The target is a CdiI immunity protein domain-containing protein.

Target sequence: MGASIFFRRDETIEKPEDRLTSAFIHSSYWDALGDLLDAVFLPDYPQLHEIIKSEEGEYLKFYSFIELDKADFNHAVKLIRDYIAKQQNPTKWQQMANVVWEDVAKPYIIQDKRYQPD

Starting nanobody, numbered sequentially along the chain: DVQLVESGGGLVQAGGSLRLSCAASGFNYGSLRMYWGRQAPGKGREWVSDIDPSGSYIYYASSVKGRFTISRDNAKNTLYLQMNNLKPEDTALYYCVKVYLVGGKLKVVWGQGTQVTVSS

Backbone model:
């Protein structure tokens, strides 16, 4: 069973439908990423949480980094990265989420025109 | 404007089959991943299946895998869901769904739905 993470491609692309891309992952890894997103954003950044982990996305099994403006996009990326870096002994569940972030999501993130490495 | 029109629902006995169709218009259908969703009485919306533009990457909810088959005909701008071995728990309003990007905003468009009722 699969689930999605949506990313921007390039807003200058002529056809609107070609301006997004997606990664498809096993649903257990998607669920693990979802718990990471909860842990990172719900305490202090519920507005970022609501954009990334929207009600529509819960119904259709996607998370989205598309609607974050440039400042919020880079802030969200930093918060996720810092949270993972602070894990001392990640559980198996956390390790699954970390793999999705590092191996699946990050290649799209670093190619995003909003992206500003530190 | 964008229209998604589902059809093919109906009343069927458990174990039976139905084929749903979704006629799409007002957008470049062949470039988009398309979805089937459903909503059972008194429950929230639920993802059922999705298919990429080429038809090569297809995914199913565990509750329907092996029984339902999604397909698309890009020449006819039509999405299909073949539902076999139907069960009472498949009773729901079935929607085709489009997800796309406009002006930096993710847009999700649900059709009006077609009712599937499975009796024991």
């Amino acid at each position: 069973m699969g689930a999605s993470i949506f990313f921007r491609r390039d807003e200058t692309i002529e056809k609107p439908e070609d301006r997004l891309t997606s990664a498809f992952i096993h649903s257990s890894y998607w669920d693990a990423l979802g718990d990471l997103l909860d842990a990172v954003f719900l305490p202090d950044y519920p507005q970022l949480h609501e954009i990334i982990k929207s009600e529509e996305g819960e119904y259709l099994k996607f998370y989205s980094f598309i609607e974050l403006d440039k400042a919020d996009f880079n802030h969200a990326v930093k918060l996720i990265r810092d949270y993972i870096a602070k894990q001392q002994n990640p559980t198996k569940w956390q390790q699954m989420a970390n793999v999705v972030w590092e191996d699946v999501a990050k290649p799209y993130i670093i190619q995003d025109k909003r992206y500003q490495p530190d | 404007d964008v229209q998604l029109v589902e059809s093919g629902g109906g009343l069927v006995q458990a174990g039976g089959s139905l084929r749903l169709s979704c006629a799409a218009s007002g957008f470049n259908y062949g470039s988009l991943r398309m979805y089937w969703g459903r909503q059972a009485p008194g429950k929230g919306r639920e993802w059922v299946s999705d298919i990429d533009p080429s038809g090569s990457y297809i995914y199913y909810a565990s509750s329907v895998k092996g029984r339902f088959t999604i397909s698309r005909d890009n020449a006819k701008n039509t999405l299909y869901l073949q539902m076999n071995n139907l069960k009472p728990e498949d009773t729901a309003l079935y929607y085709c769904v489009k997800v796309y990007l406009v002006g930096g905003k993710l847009k999700v468009v649900w059709g009006q739905g077609t009712q599937v009722t499975v009796s024991s």

All structures and binding outcomes here come from computed models of the complex, not from measurements.

Step 1. Should Leu106Val be adopted, the target is predicted to be held more weakly than by the starting design, our first reference. Leu106, in the binder's CDR3, rests against target Phe6, Phe62 and Glu67, and its backbone hydrogen-bonds to Glu67. The variant cannot be placed reliably, perhaps because the shorter, beta-branched valine fits this patch poorly.

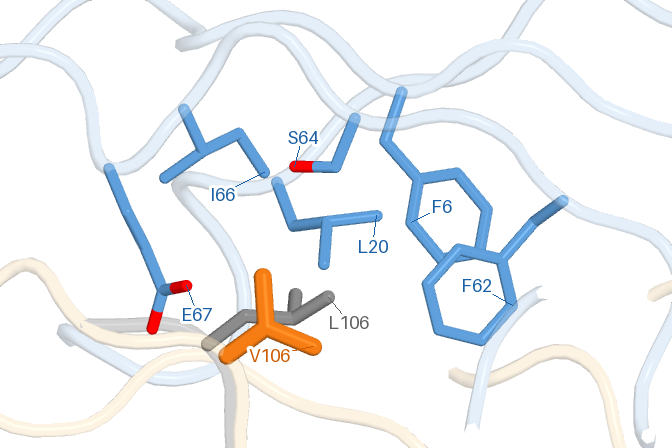
Leu106Val near target Phe6, Phe62 and Glu67, with the old side chain gray, the new one orange and target residues blue. Here and below, any dashes link polar atoms that lie close in one sampled model; the discussion ignores those that don't recur across predictions.

Step 2. Gly104Asn is worth a look, because it improves predicted binding. This CDR3 glycine only grazes target Arg8, Glu11, Ile66 and Glu67, whereas asparagine settles against Arg8. A polar side chain plausibly suits that charged neighbor, and the variant becomes the reference.

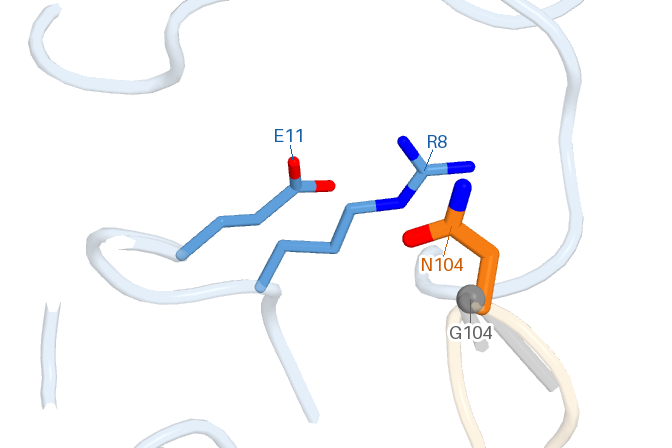
Gly104Asn with target Arg8 and Glu11.

Step 3. In terms of modelled binding, Gly30Ile is neither a clear gain nor a clear loss. Neither residue makes a lasting target contact from this CDR1 position, so the added hydrocarbon seems to go unused. Glycine stays.

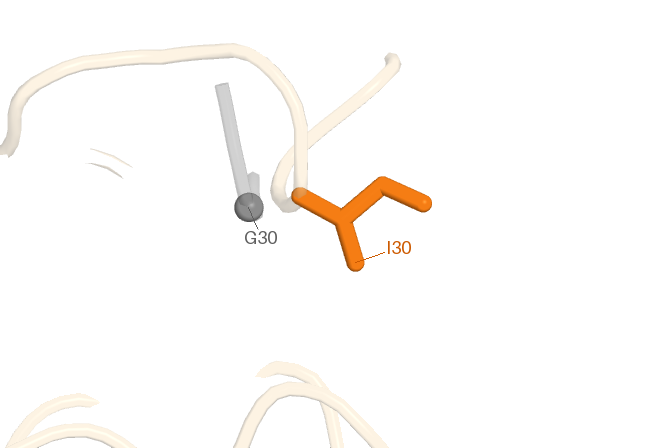
Gly30Ile, with no target residue close enough to draw.

Step 4. Predicted affinity for the Tyr35Trp variant goes down. Tyr35, in CDR1, lies against target Leu60. Tryptophan keeps that contact, hydrogen-bonds to the Leu60 backbone and reaches target Phe6, while binder Asn28 and Asn104 gain hydrogen bonds to target Asp18 and Arg8, respectively. Binder Leu106 loses Phe6, but the contacts do not readily explain the decline. Tyrosine is kept.

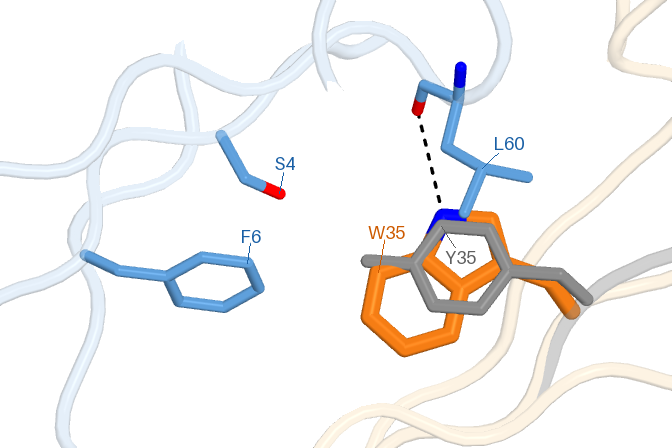
Tyr35Trp with target Ser4, Phe6 and Leu60.

Step 5. Should Tyr59Phe + Leu106Lys be adopted, the expected hold on the target is far weaker. In the reference, CDR2 Tyr59 touches target Met1, Gly2 and Phe24, and binder Leu106 still meets target Phe6, Phe62 and Glu67. The variant has no dependable binding orientation and is dropped. Losing a hydroxyl or putting a charge beside phenylalanines could be responsible, but the two cannot be separated here.

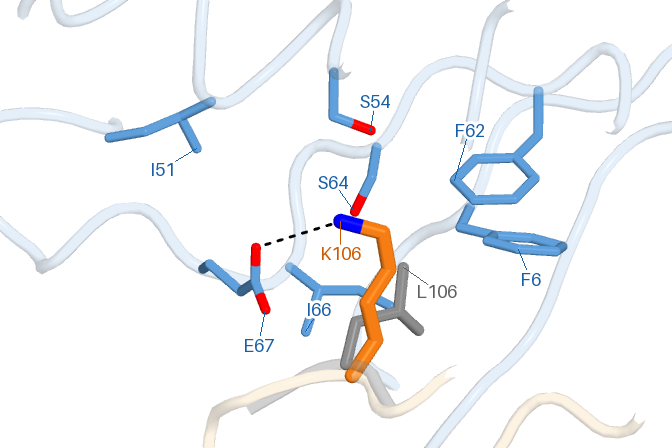
Leu106Lys with target Phe6, Phe62, Ile66 and Glu67.

Step 6. Leu101Phe merits a look, because it severely impairs predicted binding. CDR3 Leu101 nestles among target Arg19, Leu20 and Ile66. With phenylalanine no convincing complex forms, suggesting that this site accommodates a flexible chain more easily than a rigid ring. The reference stands.

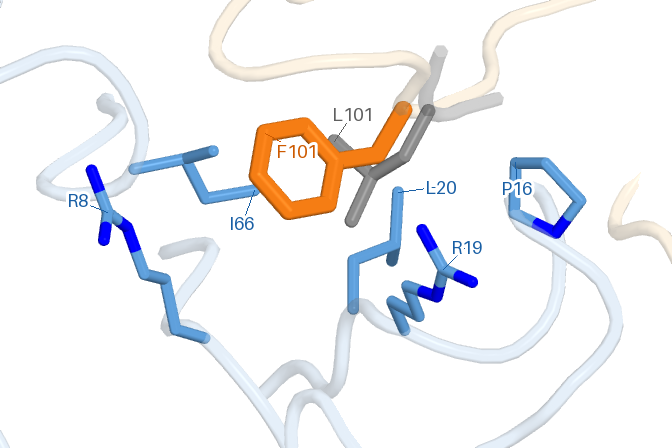
Leu101Phe with target Arg19, Leu20 and Ile66.

Step 7. In terms of computed binding, Val99Tyr is a long way behind the reference. CDR3 Val99 makes a nonpolar contact with target Phe6. Tyrosine may be too large or too polar for that space, though the variant's placement is too uncertain to tell. Valine remains.

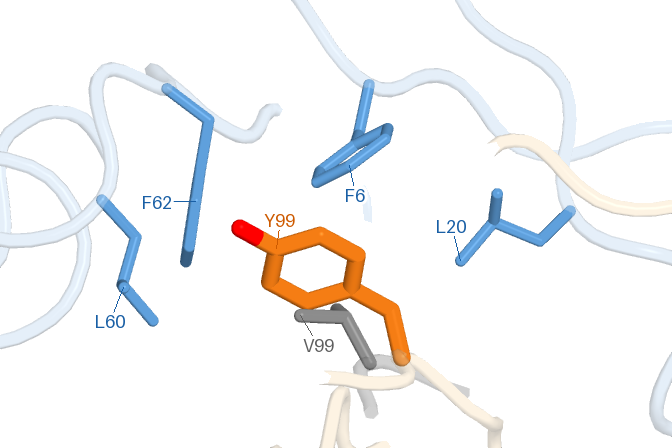
Val99Tyr with target Phe6, Leu20, Leu60 and Phe62.

Step 8. Predicted affinity for the Tyr59Thr variant falls, so it is set aside. Threonine is probably too short to span target Met1, Gly2 and Phe24 as the tyrosine does, but no reliable complex shows where it sits.

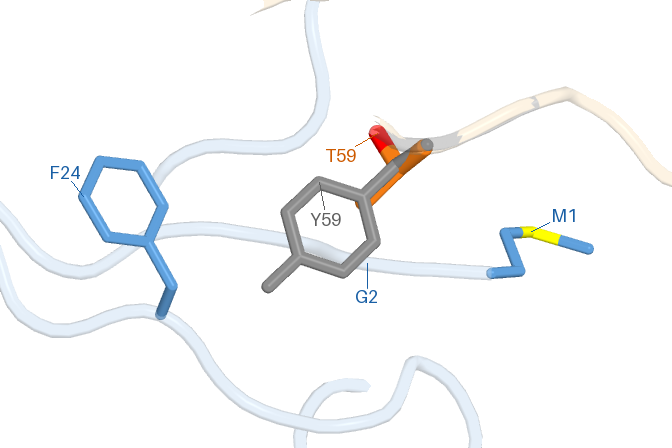
Tyr59Thr, laid onto the earlier design's pose, with target Met1, Gly2 and Phe24.

Step 9. Should Leu32His + Leu101Asn be adopted, the target is expected to be held more weakly. CDR1 Leu32 touches target Glu17, while binder Leu101 meets target Arg19, Leu20 and Ile66. Making both polar leaves the binding mode unresolved, possibly through lost hydrophobic packing. Neither mutation can be blamed alone, and neither is kept.

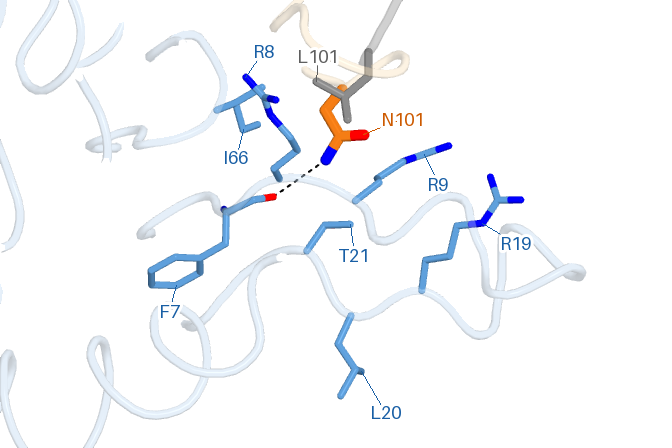
Leu101Asn with target Arg9, Arg19, Leu20 and Ile66.

Step 10. Ser31Asp is worth a look, because it greatly improves modelled binding. In CDR1, serine only brushes target Glu17 and Asp18, and aspartate only brushes target Leu20. The larger changes lie elsewhere: binder Leu32 gains target Phe6 and Leu20, and binder Tyr57 gains target Phe24. Framework Trp47 gives up target Leu60 and Lys61, along with its backbone hydrogen bond to target Tyr59. The benefit therefore appears indirect, perhaps from a reseated loop. This variant is the new reference.

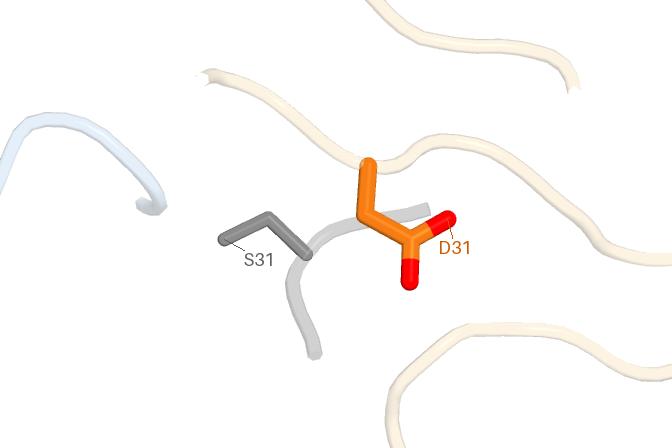
Ser31Asp, with the old binder laid onto the new pose and no target residue close enough to draw.

Step 11. In terms of predicted binding, Leu106Val on this new background is a large setback. Valine keeps leucine's packing and backbone hydrogen bond with target Glu67 and adds target Phe62 and Ile66. However, the binder shifts. It picks up contacts with target Met1, Leu60 and Lys61 but loses those that its Leu32 and Tyr57 gained in step 10, which may be the real cost. The reference is unchanged.

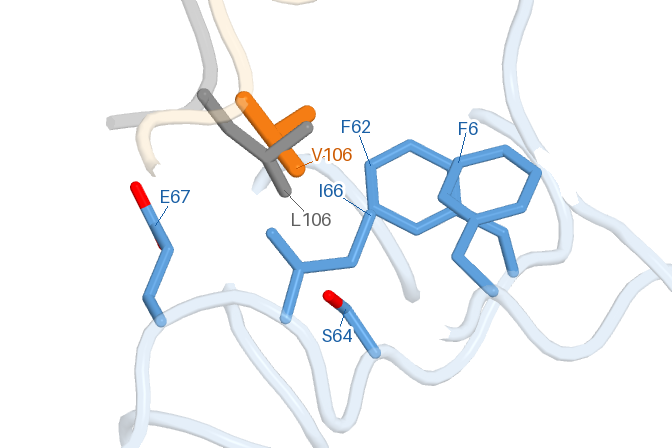
Leu106Val with target Phe62, Ile66 and Glu67.

Step 12. Predicted affinity for the Leu106Tyr variant goes up. Tyrosine preserves both interactions with target Glu67, lies against target Phe62, Ser64 and Ile66, and hydrogen-bonds to target Ser54. A ring with a polar tip seems well matched to this partly oily, partly polar patch. The binder shifts here too: its Tyr35 and Asp50 hydrogen-bond to the target backbone at Leu60 and Gly2, respectively, its Tyr59 trades target Phe24 for Met1, and its Leu32 and Leu101 leave target Leu20. Tyr106 is carried forward.

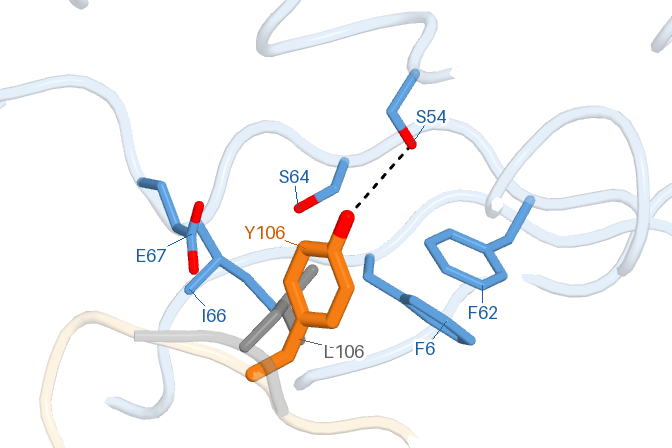
Leu106Tyr with target Ser54, Phe62, Ser64, Ile66 and Glu67.

Step 13. Should Val108Tyr be adopted, the modelled grip on the target is far weaker. CDR3 Val108 sits against target Glu56 and Leu60, while the tyrosine variant finds no trustworthy fit. As at binder position 99, room may be limited, and valine stays.

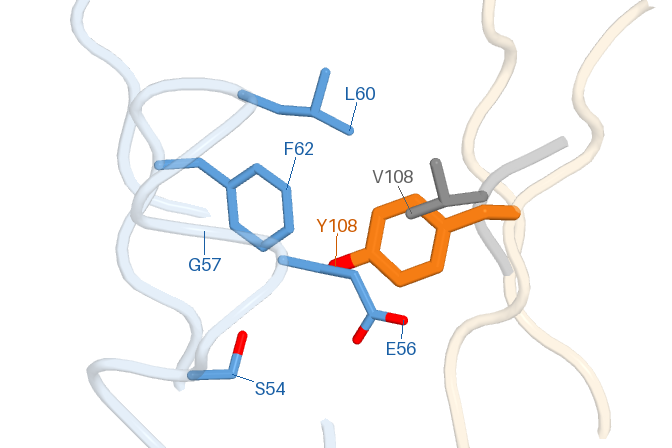
Val108Tyr with target Glu56, Leu60 and Phe62.

Step 14. Tyr35Asn merits a look, because it sharply impairs computed binding. Tyr35 now both touches target Leu60 and hydrogen-bonds to its backbone. Asparagine, presumably too short, holds no stable contact. Binder Asp50 also loses its bond to target Gly2, and binder Val99 swaps target Phe62 for Phe6. New contacts with target Ser22 and Phe24 apparently cannot compensate, so the mutation is dropped.

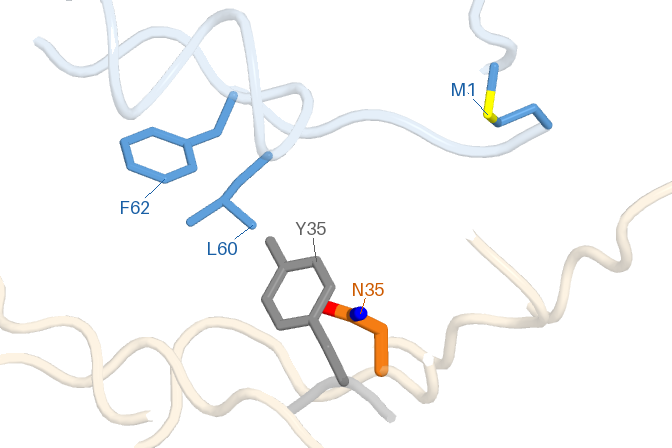
Tyr35Asn with target Met1, Leu60 and Phe62.

Step 15. In terms of predicted binding, Gly30Trp + Leu101Glu is an improvement over the reference. Where glycine scarcely reaches target Arg9, tryptophan lies against both Arg9 and Arg19. Glutamate retains leucine's contacts with target Arg9 and Ile66, adds target Arg8 and hydrogen-bonds to the Arg9 backbone. An aromatic face and a negative charge could each suit this arginine cluster, so neither takes sole credit. Both join the reference.

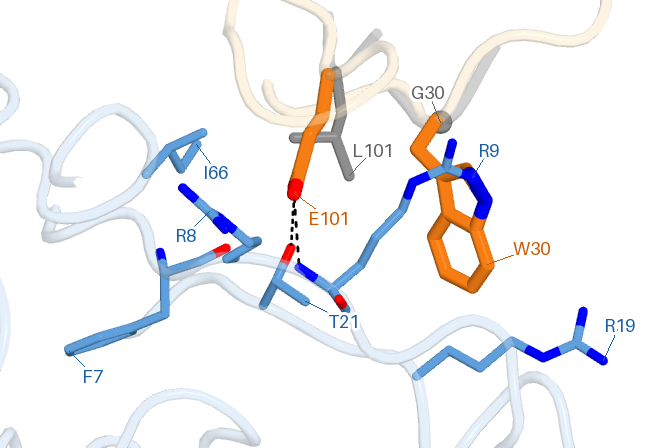
Gly30Trp + Leu101Glu with target Arg8, Arg9, Arg19 and Ile66.

Step 16. Predicted affinity for the Tyr35Arg variant drops steeply. Tyrosine touches target Met1 and Leu60 and keeps its bond to the Leu60 backbone, whereas arginine yields no credible complex, perhaps because its charge sits badly among nonpolar neighbors. Tyrosine is retained.

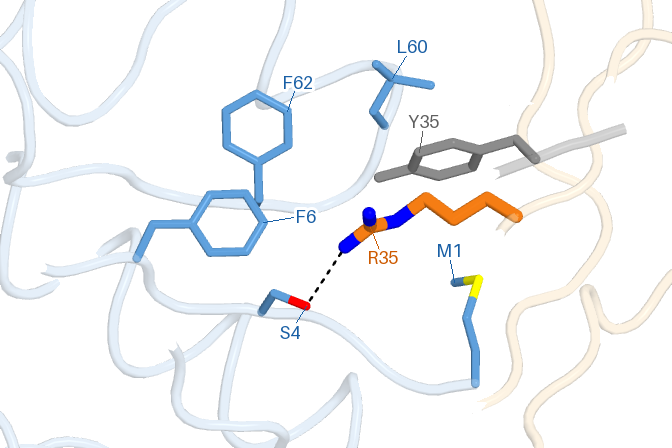
Tyr35Arg with target Met1, Phe6 and Leu60.

The best design overall carries Gly30Trp + Ser31Asp + Leu101Glu + Gly104Asn + Leu106Tyr and is predicted to bind far better than the start.

Its sequence: DVQLVESGGGLVQAGGSLRLSCAASGFNYWDLRMYWGRQAPGKGREWVSDIDPSGSYIYYASSVKGRFTISRDNAKNTLYLQMNNLKPEDTALYYCVKVYEVGNKYKVVWGQGTQVTVSS

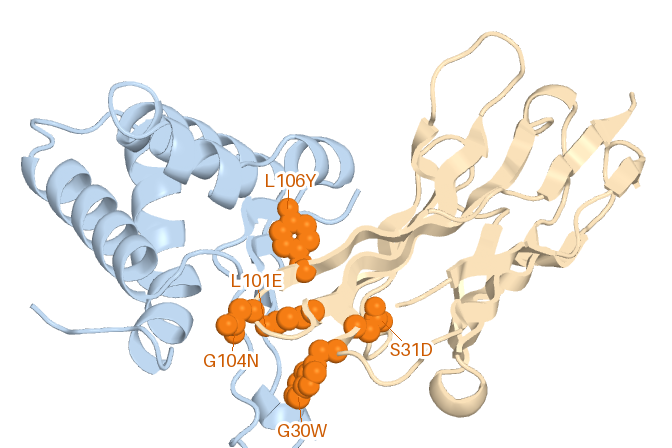
The final complex, with the target pale blue, the binder pale orange and side chains that differ from the start as orange spheres.

The predictions favor a binder that covers the target's hydrophobic Phe6, Leu60 and Phe62 with modest aliphatic side chains: Leu32, Val97, Val99 and Val108. Beside them they favor tyrosines at binder positions 35 and 106, which combine packing with hydrogen bonds. Toward target Arg8, Arg9 and Arg19, they favor polar Asn104 and the aromatic and acidic pair Trp30 and Glu101, with Asp31 apparently helping indirectly. Binder Tyr59 is best kept against target Met1 and Gly2. Binder Arg33, Asp50, Tyr57 and Trp110 also line the interface, though no alternatives are tested.

The models disfavor tyrosine at binder positions 99 and 108, phenylalanine at 101, valine at 106, threonine at 59, and tryptophan, asparagine or arginine at 35. On this target, they appear to reward a side chain's fit more than its bulk.